# A helical minibinder against a copper chaperone

A tyrosine stands on a β-strand of the copper chaperone from *Massilia cavernae*, offering a binder both a ring to pack against and a hydroxyl to hydrogen-bond with. Around it lie a sheet, a loop and a helix. The structures described here are computed, as is every verdict on binding; none is measured.

Target sequence: MSHNARIDAPIHMREIPMTYINLQLASSLHEAAVSRVVRALRAVPGVHAVDAQSEKSTVGINFDQDRTSQQELENVLADIGHRAKQNHSNGSCCGSCGG

Starting minibinder, 94 residues: QALRRARRLIELYAYYVRRMLRNIRRNLAREGASEQNRQQLHFLRNVVIRYKEEAEEAAEEAEAAGEYEEAAFYRRILRELERILRELERLFRQ

The two are predicted to dock like this:
Amino acid sequence: MSHNARIDAPIHMREIPMTYINLQLASSLHEAAVSRVVRALRAVPGVHAVDAQSEKSTVGINFDQDRTSQQELENVLADIGHRAKQNHSNGSCCGSCGG
Amino acid sequence: QALRRARRLIELYAYYVRRMLRNIRRNLAREGASEQNRQQLHFLRNVVIRYKEEAEEAAEEAEAAGEYEEAAFYRRILRELERILRELERLFRQ
Repeated sequence: MSHNARIDAPIHMREIPMTYINLQLASSLHEAAVSRVVRALRAVPGVHAVDAQSEKSTVGINFDQDRTSQQELENVLADIGHRAKQNHSNGSCCGSCGG
Repeated sequence: QALRRARRLIELYAYYVRRMLRNIRRNLAREGASEQNRQQLHFLRNVVIRYKEEAEEAAEEAEAAGEYEEAAFYRRILRELERILRELERLFRQ
């Protein structure tokens, strides 16, 4: 059944999920914070690679959508103080939970 | 220890980078230098540069700890990442 070639490249036989997103942060990302942002996101199971760009205040992420989600990654960013810009959420948050 | 956790992480660097490079090369062959493909090229190049720095740091830490077999492994990964970075730079020139 299995042989040595399979051990070298078990994933050659099927593709793993790889989803790429680029998140615009709501506030400026200072160079001193880049390493902390990268480490926090890489600690999430399913994240393959992270690139945080202080000059553009953006975070690019490659991840396995079966293990994590854009929302979970945005929650991690918010927890460490680097919230991603959102276009849809202000209405739903204010409309229900404020009262 | 911390060095053993770094080893497992660094093993995955080359694997994920190779997969991402394969995808980008396929997309470039199909579509050329579209906006999305250029963005992913930049992303991958920056990731490889960071992973190279981490692999080099891990090799230096292993050498300082006298763990020469670990250091040799990290330097092998570093050479592979350098090869991949050269390929990425060639793709940028196209």

The binder's helix 1 runs past the target's loop at E15 and M18. Helix 2 crosses the sheet from that tyrosine, the target's Y20, toward its helical R42. Each variant makes one or more swaps in the binder and is compared with the working design, the best so far.

## The rim of the site

N23L leaves predicted binding about the same. Leucine packs against the target's M18, which asparagine only grazed, and binder Y16 joins it there. Binder R50 loses target V38, however, which may offset the gain. N23 stays.

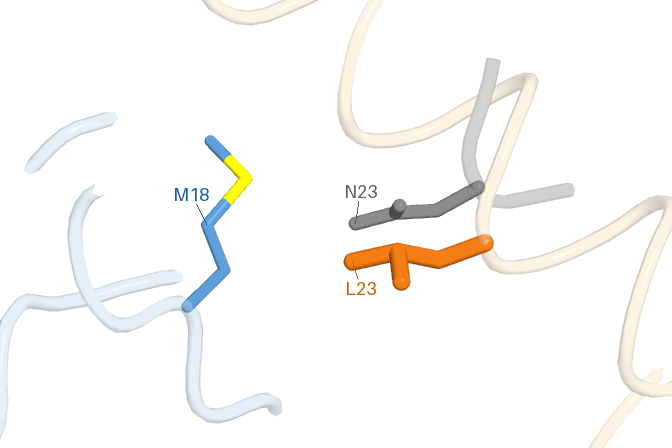
N23L beside target M18, with the old side chain gray, the new one orange and target residues blue, as in all the close-ups. Throughout, dashed lines are the polar contacts of just the one model drawn; the description keeps to bonds found in a majority of the models.

Q39E comes out ahead in the prediction and becomes the working design. Glutamine simply rested on the target's Y20. Glutamate keeps that packing and hydrogen-bonds to target Y20 and N22, probably because a carboxylate is a strong acceptor for their hydroxyl and amide.

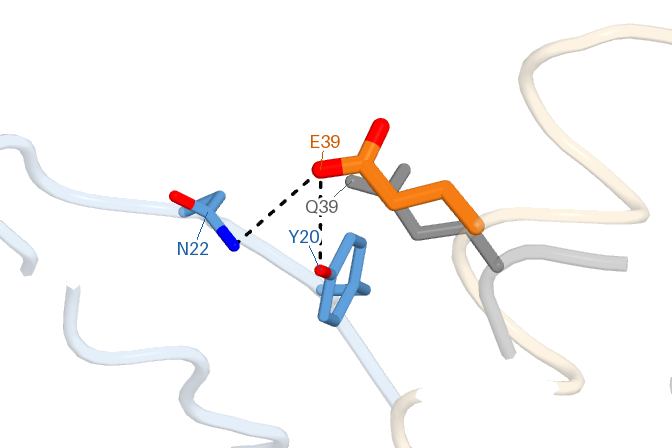
Q39E with target Y20 and N22.

Q40I/R50Q is predicted to strengthen binding, and both swaps are carried forward. Isoleucine gives the target's Y20 a more hydrophobic neighbor. Position 50 trades packing on target V38 for hydrogen bonds to target R42 and the V50 backbone, and no longer puts a positive charge near that arginine. Either swap could be responsible.

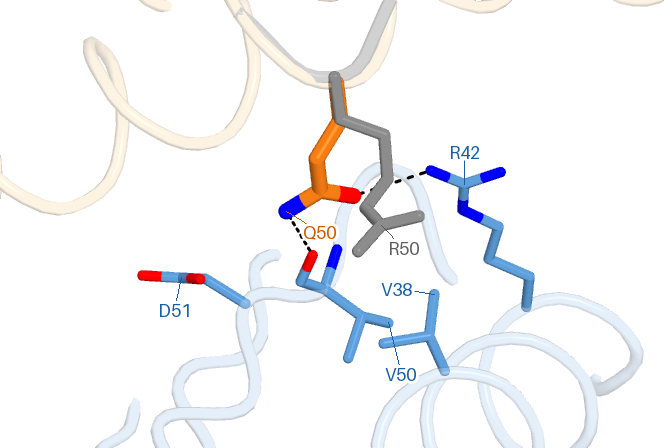
R50Q with target V38, R42, V50 and D51, the old binder laid onto the new pose.

E39K/Y51F is far less likely to bind, by the model, and is dropped. No reliable pose emerges. Lysine cannot accept the hydrogen bonds that glutamate took from target Y20 and N22, while phenylalanine lacks the hydroxyl that reached the target's H48 backbone. Their effects cannot be separated.

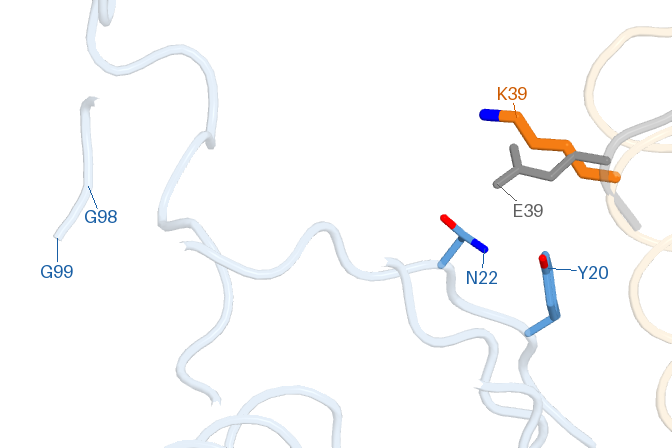
E39K with target Y20, N22, G98 and G99.

R19K/E39Q falls behind in the prediction and is set aside. Lysine keeps arginine's packing on target M18 and adds target I16, but glutamine hardly reaches target Y20 and N22. This fits the earlier preference for glutamate, although the lysine may also contribute.

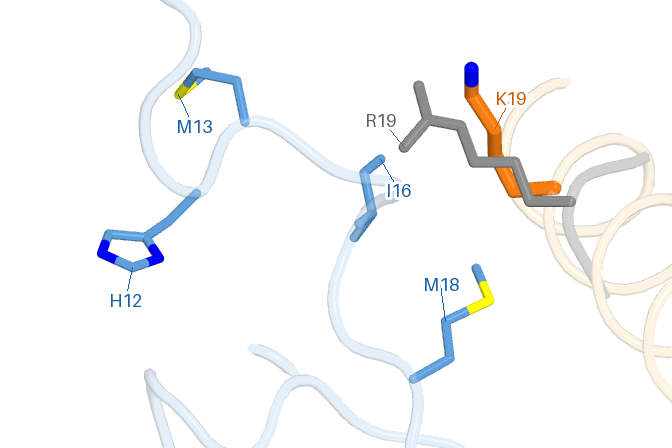
R19K with target H12, M13, I16 and M18.

Y13Q is more likely to bind, by the model, and joins the working design. Tyrosine hydrogen-bonded to the target's R42, whereas glutamine only brushes it, and binder Q50 loses its bond to that arginine too. The contacts do not explain the improvement.

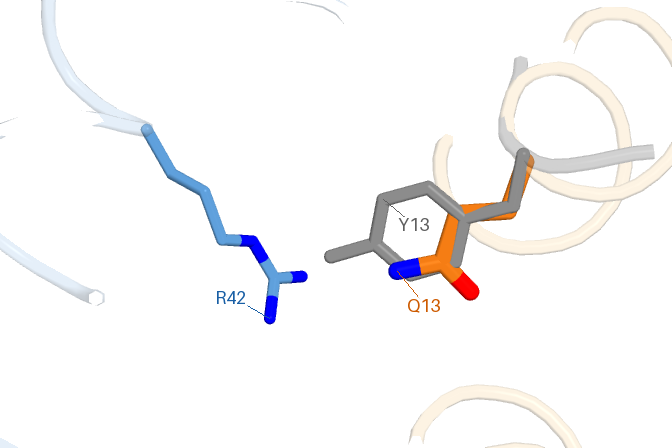
Y13Q beside target R42.

## Helix 2 across the sheet

E39D/N46Y is predicted to weaken binding greatly and is discarded. The model cannot place this variant with confidence. Aspartate keeps the charge but may be too short to reach target N22, and tyrosine replaces a compact amide that packed on and hydrogen-bonded to target D51. Either change could upset the fit.

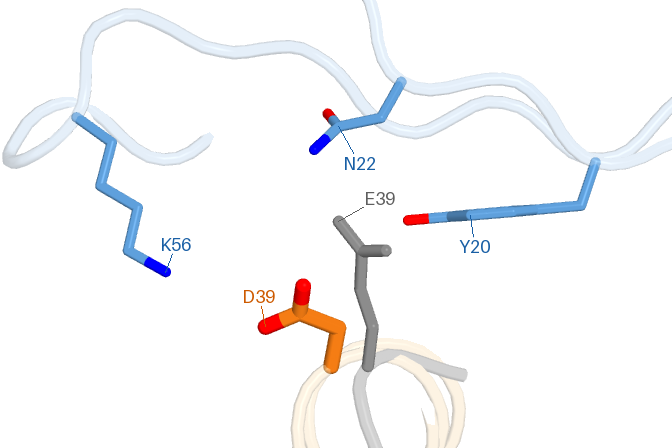
E39D with target Y20, N22 and K56.

With V47F, the design comes out far behind in the prediction, so valine stays. Both side chains pack on the target's A49, but with phenylalanine, binder R19 loses its salt bridge to target E15 and binder E39 loses target N22. Losses so far apart suggest that the bulky ring shifts the whole binder.

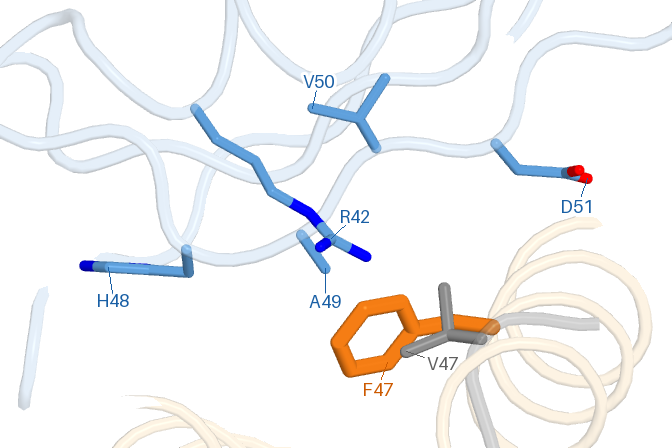
V47F with target R42, H48, A49, V50 and D51.

E54Q weakens predicted binding and is not kept. Glutamate forms a salt bridge with the target's R42, while glutamine makes only glancing contact. The two are nearly the same size, so the negative charge is probably what matters.

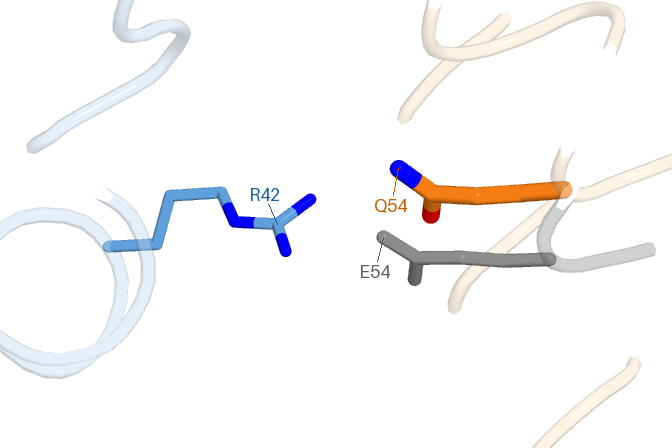
E54Q beside target R42.

F43Y makes binding far less likely, by the model, and phenylalanine is retained. The variant has no dependable pose. Binder F43 sits at the center of the sheet, against target Y20, A49, V50, D51, G60, I61 and N62. A glycine such as G60 leaves room for a ring to lie close to the backbone, but there may be neither space nor a partner for an added hydroxyl.

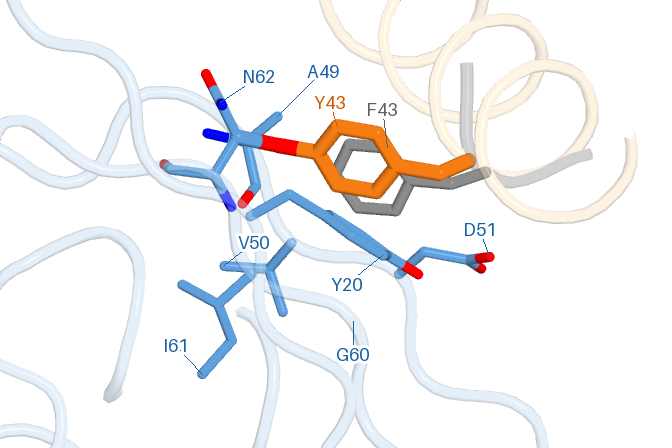
F43Y with target Y20, A49, V50, D51, G60, I61 and N62.

## Where both helices meet the target

Y16E/E54R lands far behind in the prediction and is abandoned. Its placement on the target is uncertain. One swap removes a ring that packed on target M18 and H48, and the other turns the partner of target R42 into a like charge. Both are plausible causes.

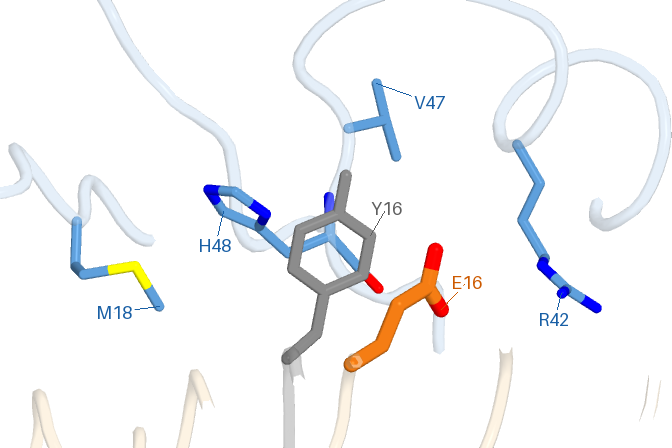
Y16E with target M18, R42, V47 and H48.

M20H is also predicted to weaken binding sharply, leaving the working design unchanged. The binder's methionine packs against target M18, A49 and N62, whereas the histidine variant finds no convincing pose. A rigid, polar ring is probably a poor substitute for a flexible, nonpolar chain here.

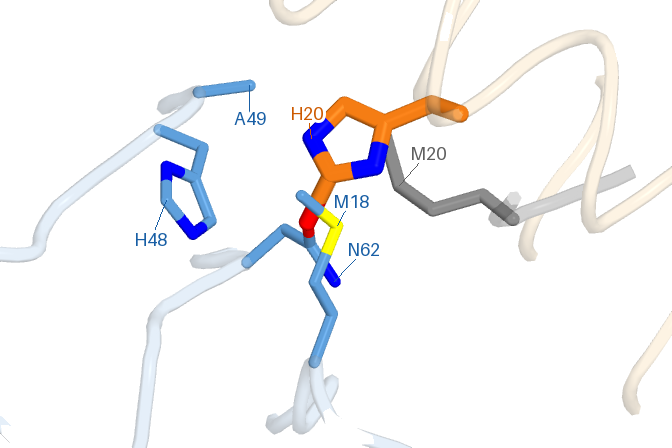
M20H with target M18, H48, A49 and N62.

For M20T, binding is far less likely by the model, and methionine stays. Threonine scarcely meets target M18 and misses A49 and N62. Binder Y16 picks up those two, but binder R19 loses target E15 and M18, and binder E39 loses its hydrogen bond to target N22. The short side chain seems to leave a gap around which the interface rearranges.

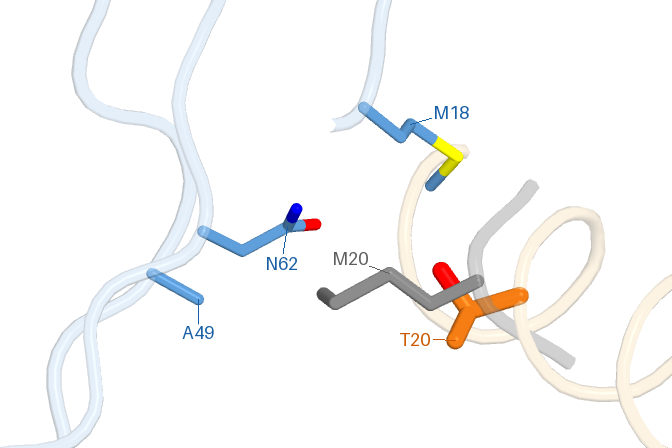
M20T with target M18, A49 and N62.

F43W trails far behind in the prediction and is passed over. As with tyrosine, no trustworthy pose replaces phenylalanine's broad contact with the target's sheet. Both substitutes are larger and carry a hydrogen-bond donor, which suggests a site closely fitted to a plain phenyl ring.

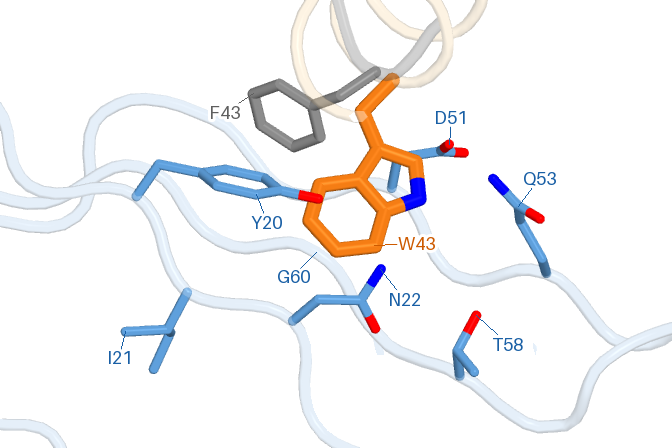
F43W with target Y20, I21, N22, D51, Q53, T58 and G60, the variant laid onto the earlier design's pose.

## Helix 1 and the target's loop

Y16S/R22Y is predicted to weaken binding substantially, and neither swap is kept. Serine still touches target H48 but loses M18. The new tyrosine packs on target M13, where arginine had no steady partner. Meanwhile, the salt bridge from binder R19 to target E15 and the hydrogen bond from binder E39 to target N22 disappear. Losing the Y16 ring may be costly, but it is never changed alone.

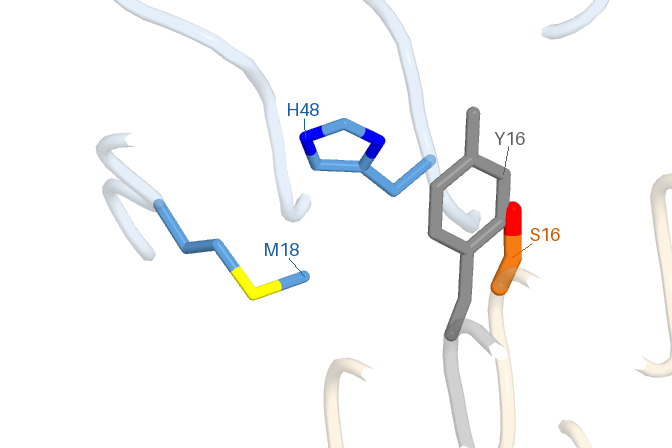
Y16S with target M18 and H48.

Y15K comes out roughly level in the prediction, so the working design keeps tyrosine. Lysine gives up most of the ring's contact with target I16, and binder R19 loses its packing and salt bridge with target E15. These peripheral contacts appear to be dispensable.

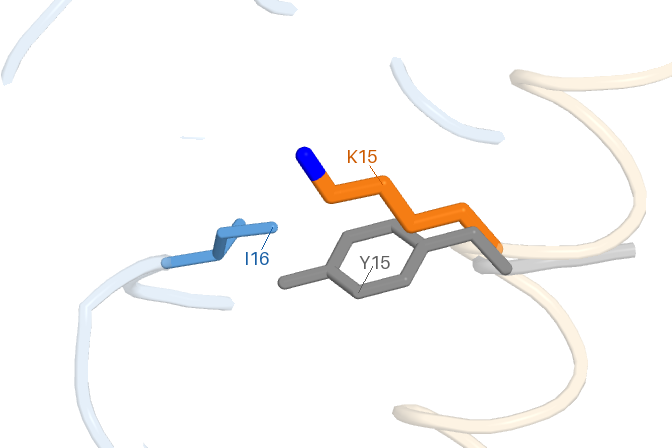
Y15K beside target I16.

The model finds M20K much less likely to bind, and the swap is dropped. The variant has no well-defined pose. Lysine is long and flexible like methionine, but it would probably bury a charge among target M18, A49 and N62, with no acidic group among them to balance it.

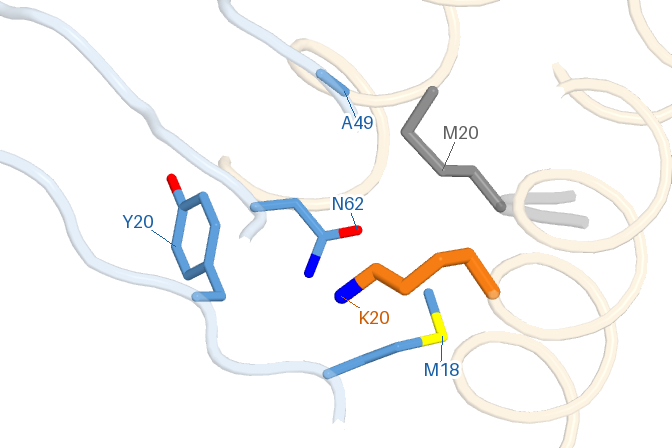
M20K with target M18, Y20, A49 and N62.

M20I/R26I comes out behind in the prediction and is not adopted. Isoleucine 20 keeps target M18 and N62 but misses A49, while isoleucine 26 gives up arginine's salt bridge to target E15. The blame cannot be assigned. Still, the setback is smaller than with histidine, threonine or lysine at position 20, consistent with a preference for a nonpolar side chain there.

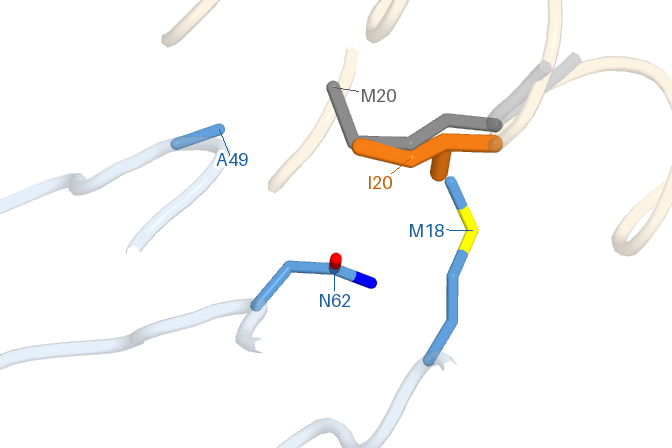
M20I with target M18, A49 and N62.

## What the target wants

The best design overall carries Y13Q/Q39E/Q40I/R50Q. It is predicted to bind far better than the start, with a confidently modelled interface.

Final sequence: QALRRARRLIELQAYYVRRMLRNIRRNLAREGASEQNREILHFLRNVVIQYKEEAEEAAEEAEAAGEYEEAAFYRRILRELERILRELERLFRQ

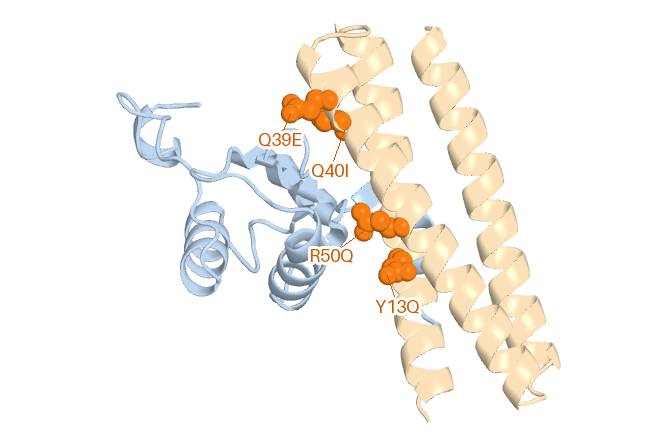
The final complex, target pale blue and binder pale orange, with side chains that differ from the start as orange spheres.

The predictions favor a closely fitted nonpolar center: binder F43 on the sheet around target G60, binder M20 reaching target M18, A49 and N62, and a small V47 over target A49. Around it, they favor glutamate at binder position 39 for target Y20 and N22, glutamate at 54 for target R42, and glutamine over tyrosine at 13. Binder I40 against target Y20 and binder Q50 at the target's V50 backbone are supported as a pair.

Binder Y16, N46 and Y51 seem worth keeping, for packing on target M18 and H48 and for hydrogen bonds to target D51 and the H48 backbone, though the evidence comes only from combined swaps. Binder positions 15 and 23 appear more tolerant. The changes to avoid, by the model, are extra bulk at binder positions 43 and 47, polar or charged side chains at 20, and loss of the negative charge at 39 or 54.